# Nanobody substitutions against a DUF2059 domain-containing protein

A tyrosine projects from a helix of the target, a DUF2059 domain-containing protein from Candidatus Magasanikbacteria, and several hydrophobic side chains of the starting nanobody gather around its ring. All structures and outcomes here are computed predictions, and none has been checked by experiment.

Target sequence: MLQQPRQFSFLESTIYAMMDEAGLSAMSEETMNQFLPQFVAEAERRIGLAYTALLDEKGAEAFAALFEGDDISPADIQAFLEAHVPKYQTIAQNTLNDFAKEFKTAVAEIE

Starting nanobody: QVQLVESGGGLVQAGGTLKLSCAASGSISDLDVMAWYRQAPGKQRELVASIFSNGKTNYADSVKGRFTISKDNAENTLYLRMNSLKPEDTAVYYCKAVRIRGSRLTFYWGQGTQVTVSS

Folding the sequences together gives this model.
């Protein structure tokens, strides 16, 4: 799973806000800490898939080469995205908006 | 540990303005989210407004255009300016702060301040 670029350092806060705004504000600190990591991981997975879905052949080759190395730094990931995923910030934002919409719908159906 | 103390509540006539303050016992610059909640008698506590460390804000639909959340990191204080107050804004208003480290969060709550809007 691709790590978020530096400009998305607030992913955890964004996911928290999504949960709180969907009406989960009554959740205890303990319960929130049980679920937050799972939703952050899912958001990261969706963003990573959205990035890989847009790679051309050169991008797919660079992606495969990136993960064959011993260490992958946040800077390496950012350089990859800047080179191979135009508008990656917008793609991440749109993915998070879609995730939030699906989340809100799912919570409302539990009612 | 961060302690939060609200002030600025009181009785006001409909159409009036109040400014709530929430003083923190320590620096608020490392808090990821600060927010105002309210609870009216017999109702569940609801989010009113939130502000993120980057300055982004969100508001409940019922208060958009009337309320403004802000913070002052130098004074370690969160604010809620409430304009065009309505009787349905009557509630105890609570300050909340959230610290997130990794995927773990810690909640801090104030004790609340009463706002009463008379018709």
């Amino acid at each position: 799973m691709l790590q978020q670029p530096r400009q998305f350092s607030f992913l955890e806060s964004t996911i928290y806000a999504m949960m709180d705004e969907a009406g989960l504000s009554a959740m205890s600190e303990e319960t929130m800490n049980q679920f937050l990591p799972q939703f952050v991981a899912e958001a990261e997975r969706r963003i990573g898939l959205a990035y890989t879905a847009l790679l051309d052949e050169k991008g797919a080759e660079a992606f495969a080469a990136l993960f064959e190395g011993d260490d992958i730094s946040p800077a390496d990931i950012q350089a990859f995205l800047e080179a191979h995923v135009p508008k990656y910030q917008t793609i991440a934002q749109n993915t998070l908006n879609d995730f939030a919409k699906e989340f809100k719908t799912a919570v409302a159906e539990i009612e | 540990q961060v302690q939060l103390v609200e002030s600025g509540g009181g009785l006001v006539q409909a159409g009036g303005t109040l400014k709530l303050s929430c003083a923190a016992s320590g620096s608020i610059s490392d808090l990821d989210v600060m927010a105002w909640y309210r609870q009216a008698p017999g109702k569940q506590r609801e989010l009113v407004a939130s502000i993120f460390s980057n300055g982004k804000t969100n508001y409940a639909d019922s208060v958009k255009g009337r309320f403004t959340i802000s913070k002052d990191n130098a004074e370690n204080t969160l604010y809620l300016r409430m304009n065009s107050l309505k009787p349905e804004d009557t509630a105890v208003y609570y300050c909340k702060a959230v610290r997130i480290r990794g995927s773990r969060l810690t909640f801090y709550w104030g004790q609340g301040t009463q706002v009463t809007v008379s018709s």

Numbering runs sequentially along each chain, without an antibody scheme. The tyrosine is target Y16, and it meets binder V33 in CDR1 and V98, I100 and L105 in CDR3. Further along CDR3, F107 lies against target S28, E29 and M32. Binder F52 in CDR2 touches target A17, and framework Y37 reaches target S25. Each trial is compared with the parent, the best design up to that point.

## Trial 1: D32H and T106R

D32H in CDR1 with T106R in CDR3 is predicted to be harmless, with no real gain. The histidine only grazes target S13, as the aspartate does. R106 turns a marginal contact with target E29 into a salt bridge, which may be too exposed to water to add much. The parent stays.

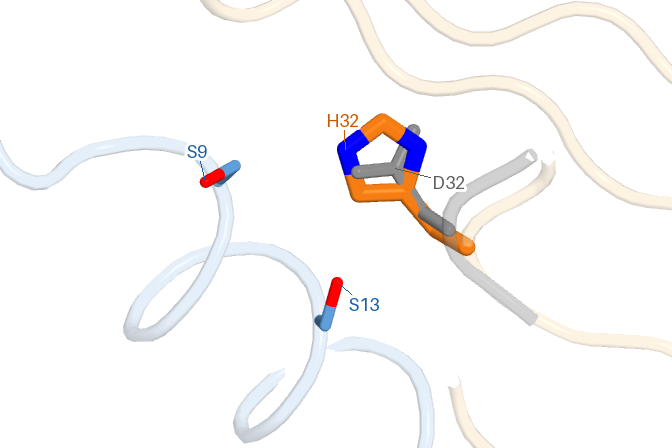
D32H near target S9 and S13, with the old side chain in gray, the new one in orange and target residues in blue. Here and below, any dashes link polar atoms that lie close in one sampled model; the description keeps to bonds found in a majority of the models.

## Trial 2: S103D and L105Y

The CDR3 substitutions S103D and L105Y are predicted to be harmful together. In the parent, S103 touches target P37, while L105 sits among target Y16, M32 and L36 and hydrogen bonds to N33 through its backbone. The variant has no reliable placement on the target. A charge beside proline or a larger ring among the hydrophobic residues could be responsible.

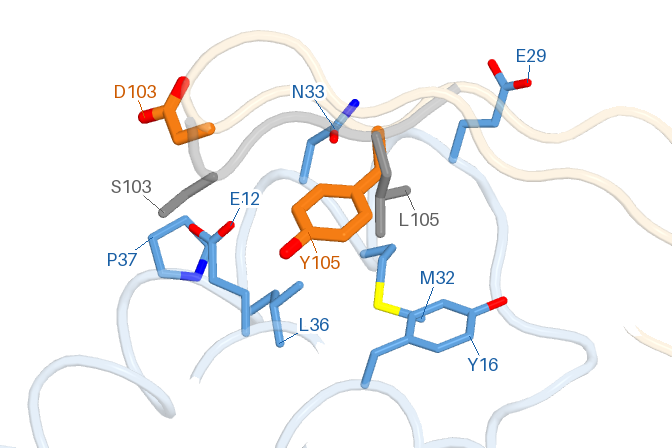
L105Y and S103D with target E12, Y16, E29, M32, N33, L36 and P37.

## Trial 3: D32Y and I100W

Combining D32Y in CDR1 with I100W in CDR3 is predicted to be harmful. The parent's D32 brushes target S13, and its I100 rests against Y16. With both enlarged to aromatics, the binding mode becomes uncertain. Crowding is plausible, though it cannot be assigned to either ring.

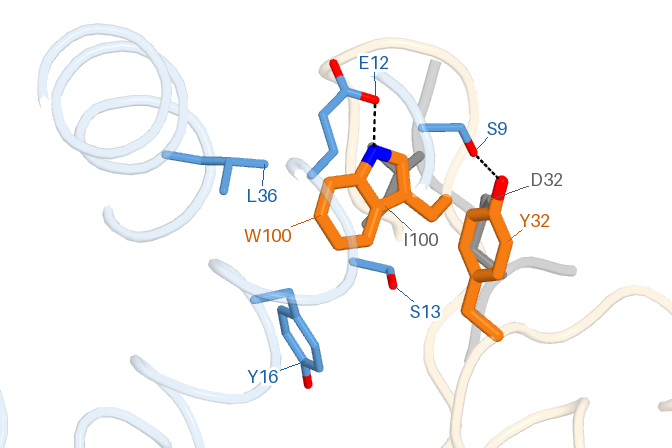
I100W and D32Y beside target S9, E12, S13, Y16 and L36.

## Trial 4: N54W and F107W

For N54W in CDR2 with F107W in CDR3, the predicted effect is harmful. N54 has no lasting target contact, whereas F107 fits against target S28, E29 and M32 and makes a backbone hydrogen bond to E29. No dependable complex emerges. The indole may be too large for the phenylalanine's place, but N54W could also contribute.

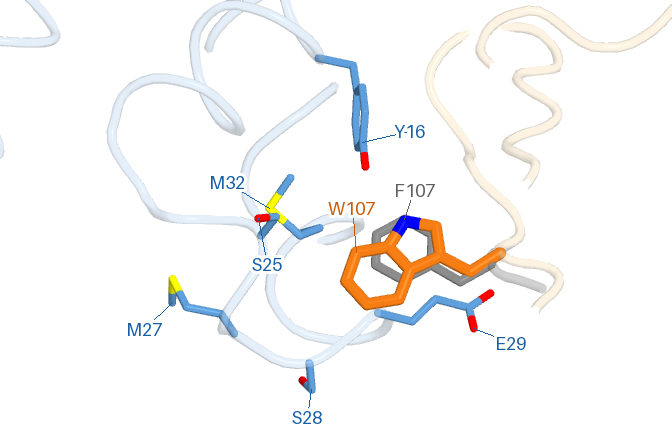
F107W with target Y16, S25, M27, S28, E29 and M32.

## Trial 5: S103W

On its own, S103W in CDR3 is predicted to be harmful. The small serine lies against target P37, and the tryptophan variant finds no convincing position. Although aromatic rings often stack well on proline, this loop may lack room for one.

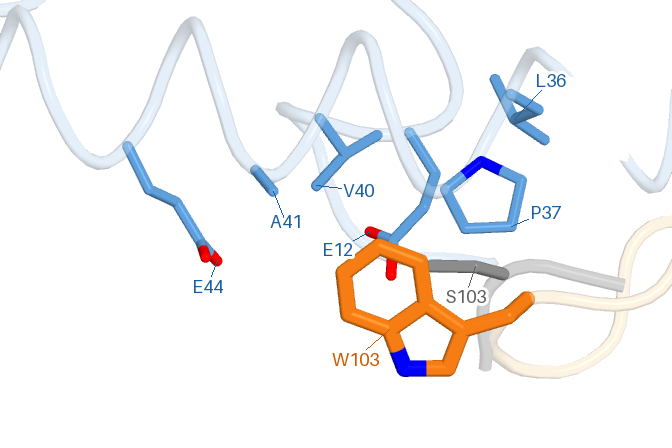
S103W near target E12, L36, P37, V40, A41 and E44.

## Trial 6: L105E

L105E in CDR3 is predicted to be harmful. The leucine's neighbors, target Y16, M32 and L36, offer no positive charge to a carboxylate. The cost of burying one there would explain why the variant cannot be placed reliably.

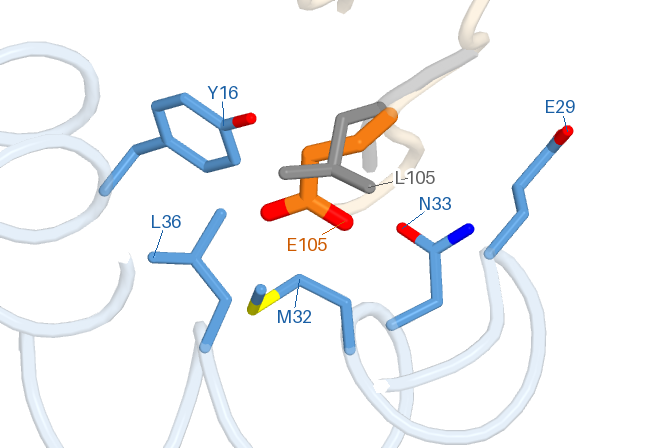
L105E laid onto the parent's pose, with target Y16, E29, M32, N33 and L36.

## Trial 7: T106Y and F107R

Changing adjacent CDR3 residues with T106Y and F107R is predicted to be harmful. T106 hardly reaches target E29, so the larger loss is probably the F107 ring against S28, E29 and M32. The variant's pose is unresolved, and neither substitution is isolated. The starting design remains the parent.

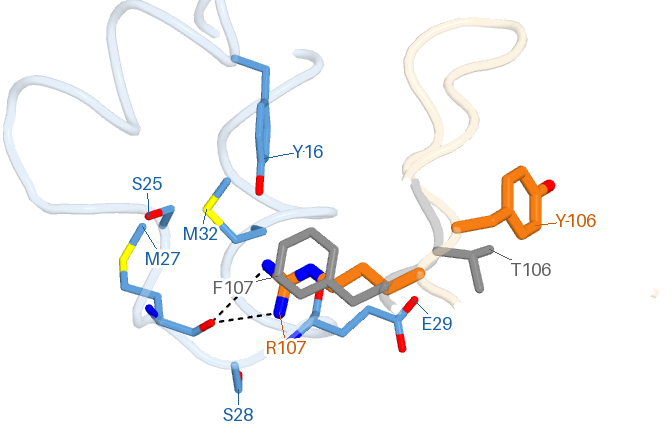
F107R and T106Y with target Y16, S25, M27, S28, E29 and M32.

## Trial 8: S53R and R104Y

S53R in CDR2 with R104Y in CDR3 is predicted to be helpful. Neither serine nor arginine at 53 holds a steady target contact. At 104, the tyrosine settles against target N33, which the arginine only skims. A ring lying along an amide is a reasonable source of gain, but the credit belongs to the pair. Both substitutions enter the parent.

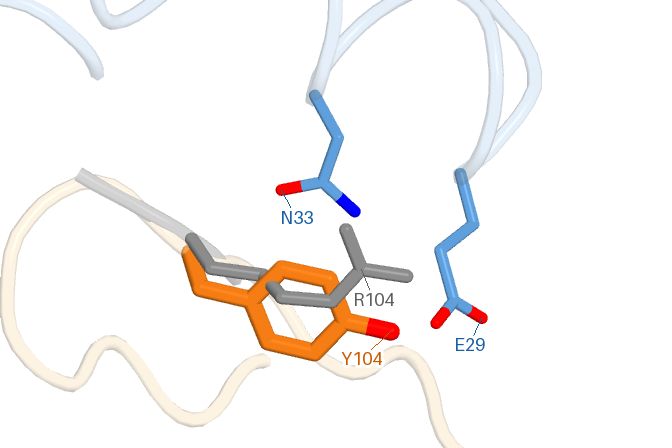
R104Y beside target E29 and N33.

## Trial 9: L105Y

Made alone in the new parent, L105Y is predicted to be very harmful. The leucine's contacts with target Y16, M32 and L36 give way to an uncertain binding mode, suggesting that the ring does not fit. This substitution may therefore have been enough to account for trial 2, leaving the effect of S103D unknown.

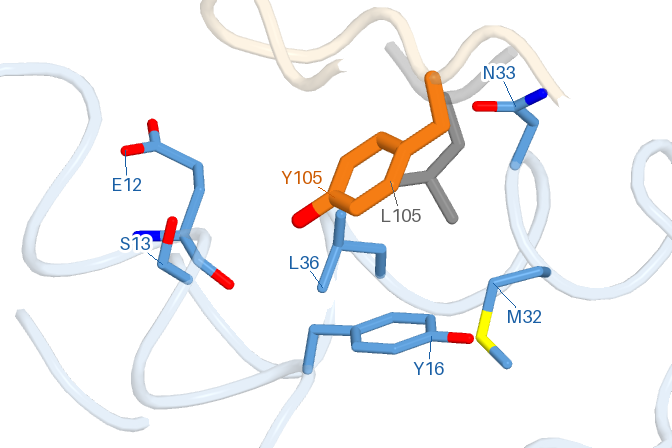
L105Y laid onto the parent's pose, among target E12, S13, Y16, M32, N33 and L36.

## Trial 10: L105A

L105A in CDR3 is predicted to be helpful. Alanine gives up the side-chain contacts with target Y16, M32 and L36 but keeps the backbone hydrogen bond to N33.

Contacts shift elsewhere too. Binder Y37 trades its hydrogen bonds to target S25 for one to D20, and binder S50 loses its bond to D20. Binder R45 now touches target A26, and F52 reaches S13. A smaller residue may let the nanobody seat itself differently, which suggests the leucine's packing is dispensable. A105 is carried forward.

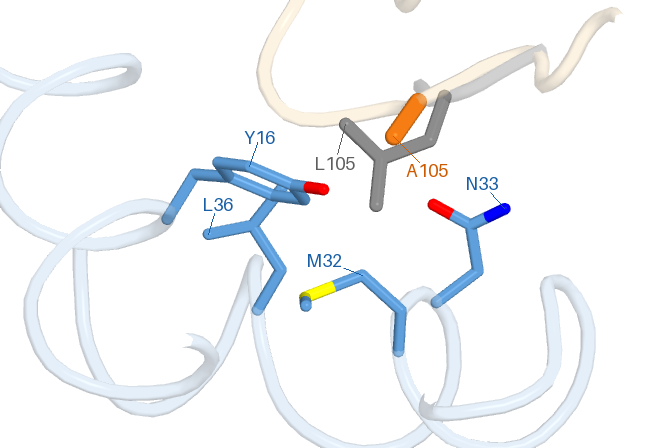
L105A with target Y16, M32, N33 and L36.

## Trial 11: R53W and A105F

The prediction for R53W in CDR2 with A105F in CDR3 is very harmful. In the parent, R53 now lightly touches target F10, and A105 bonds to N33 through its backbone. The variant has no trustworthy pose. Excess bulk at 105 would agree with the L105Y result, although R53W may share the blame.

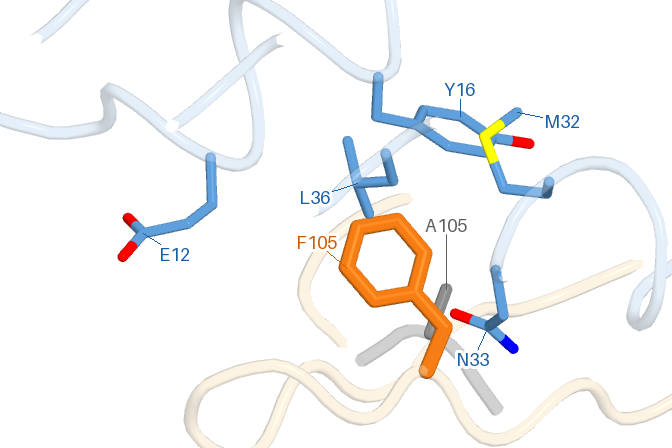
A105F laid onto the parent's pose, with target E12, Y16, M32, N33 and L36.

## Trial 12: R53L and Y104Q

Together, R53L in CDR2 and Y104Q in CDR3 are predicted to be very harmful. They replace an arginine at the edge of target F10 and a ring against N33, and the complex is no longer well defined. These modest contacts do not explain so large a drop.

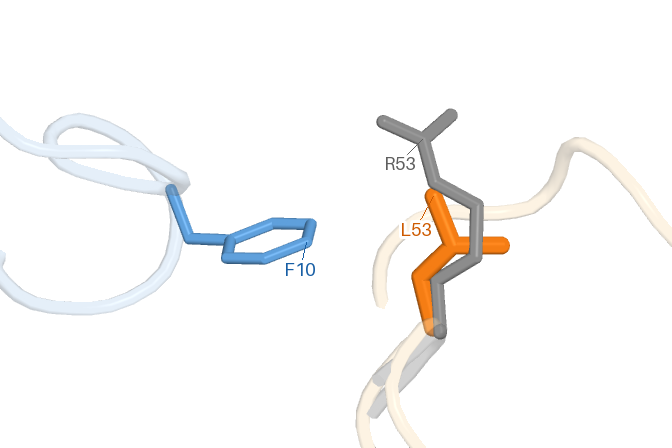
R53L laid onto the parent's pose, near target F10.

## Trial 13: F52D

F52D in CDR2 is predicted to be harmless, leaving the design about level. The phenylalanine touches target S13 and A17, while the aspartate makes no steady contact. Binder N58 gains a contact with target E21. The ring's packing apparently contributes little, or the new contact offsets its loss. The parent keeps F52.

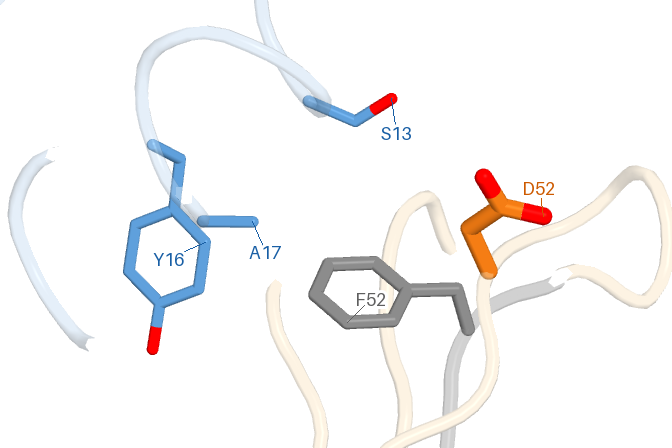
F52D with target S13, Y16 and A17.

## Trial 14: F52Y and Y104R

F52Y in CDR2 with Y104R, which restores the original CDR3 residue, is predicted to be very helpful. Y52 leaves target S13, keeps A17, and both touches and hydrogen bonds to D20. R104 lies against target N33 as the tyrosine does, so that contact needs no aromatic ring.

Binder S50 regains its hydrogen bond to D20. Binder Y37 moves its bond from D20 to the backbone of target S25, L47 meets S25, and the contacts of Y37 and R45 with A26 disappear. The new hydroxyl is a plausible cause of the gain, since neither phenylalanine nor aspartate offers D20 such a donor, but it is not tested alone. Both substitutions are kept.

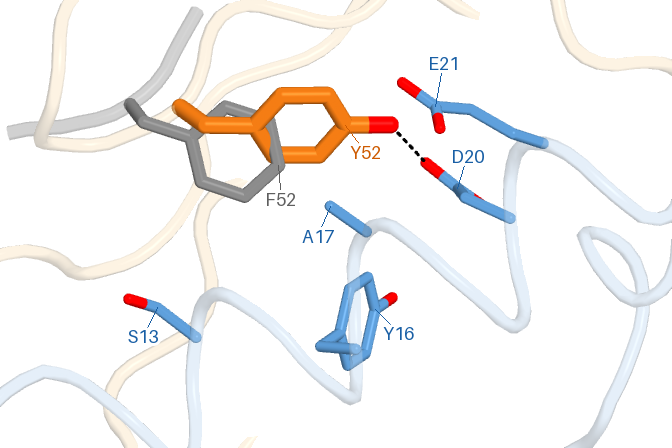
F52Y with target S13, Y16, A17, D20 and E21.

## Trial 15: V33T and F107K

V33T in CDR1 with F107K in CDR3 is predicted to be very harmful. Threonine preserves the valine's contact with target Y16. Lysine hydrogen bonds to the backbone of target M27, but loses the ring's contacts with Y16, S28, E29 and M32 and the backbone bond to E29.

Binder L47 also leaves target S25. A new hydrogen bond from binder D32 to S13 and a contact between Y52 and E21 do not compensate. Losing F107 is the likelier cause, though a more polar residue at 33 may also cost something.

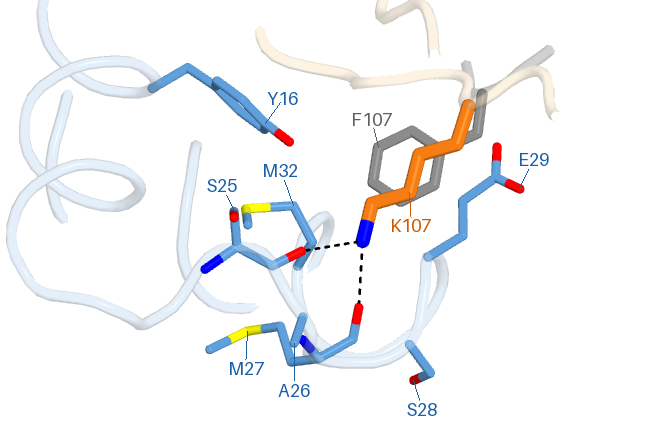
F107K with target Y16, S25, A26, M27, S28, E29 and M32.

## Trial 16: S103V

S103V in CDR3 is predicted to be harmless but brings no clear benefit. Valine keeps the contact with target P37 and adds V40. Binder D32 gains a hydrogen bond to target S13, while I100 loses touch with L36, so the changes may cancel. The parent keeps its serine.

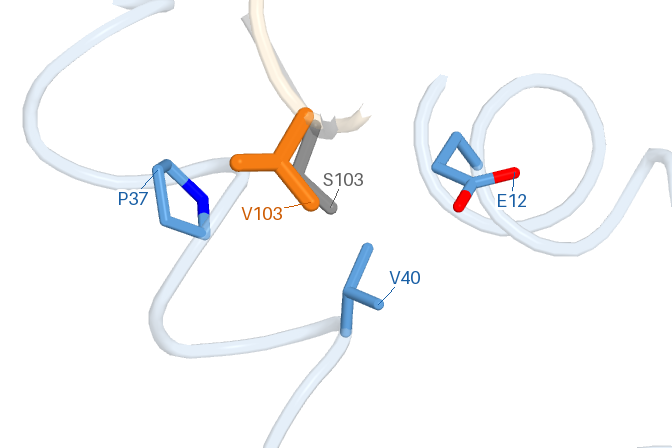
S103V beside target E12, P37 and V40.

## The resulting design

The best design comes from trial 14 and differs from the start by F52Y, S53R and L105A. It is predicted to be far better than the starting nanobody, with moderate confidence in the modelled interface.

Final nanobody: QVQLVESGGGLVQAGGTLKLSCAASGSISDLDVMAWYRQAPGKQRELVASIYRNGKTNYADSVKGRFTISKDNAENTLYLRMNSLKPEDTAVYYCKAVRIRGSRATFYWGQGTQVTVSS

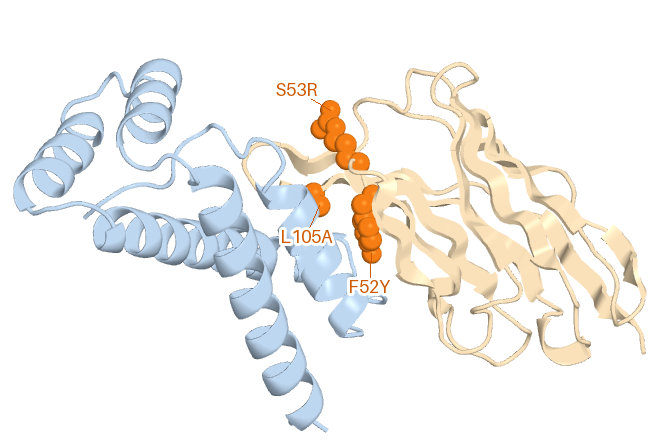
The whole final complex, with the target in pale blue, the binder in pale orange and side chains that differ from the start as orange spheres.

## What this target wants from a binder

The predictions favor a hydrophobic surround for target Y16, supplied by binder V33, V98, I100 and F107, with a hydrogen bond from K96. Phenylalanine at 107 also covers target S28, E29 and M32. Every variant replacing it fares worse, although each carries a second substitution.

At the acidic patch, the models favor hydrogen-bond donors and positive charge: binder S50 and Y52 bond to target D20, and K56 forms a salt bridge with E21. Binder R53 rests against target F10, and framework Y37 and L47 hold S25.

In CDR3, the favored arrangement keeps backbone hydrogen bonds from 105 to target N33 and from 107 to E29. Alanine does best at 105, serine or valine suits 103, and arginine or tyrosine can lie against N33 from 104. The predictions argue against aromatic rings or glutamate at 105, tryptophan at 103, and trading the F107 ring for a charged side chain.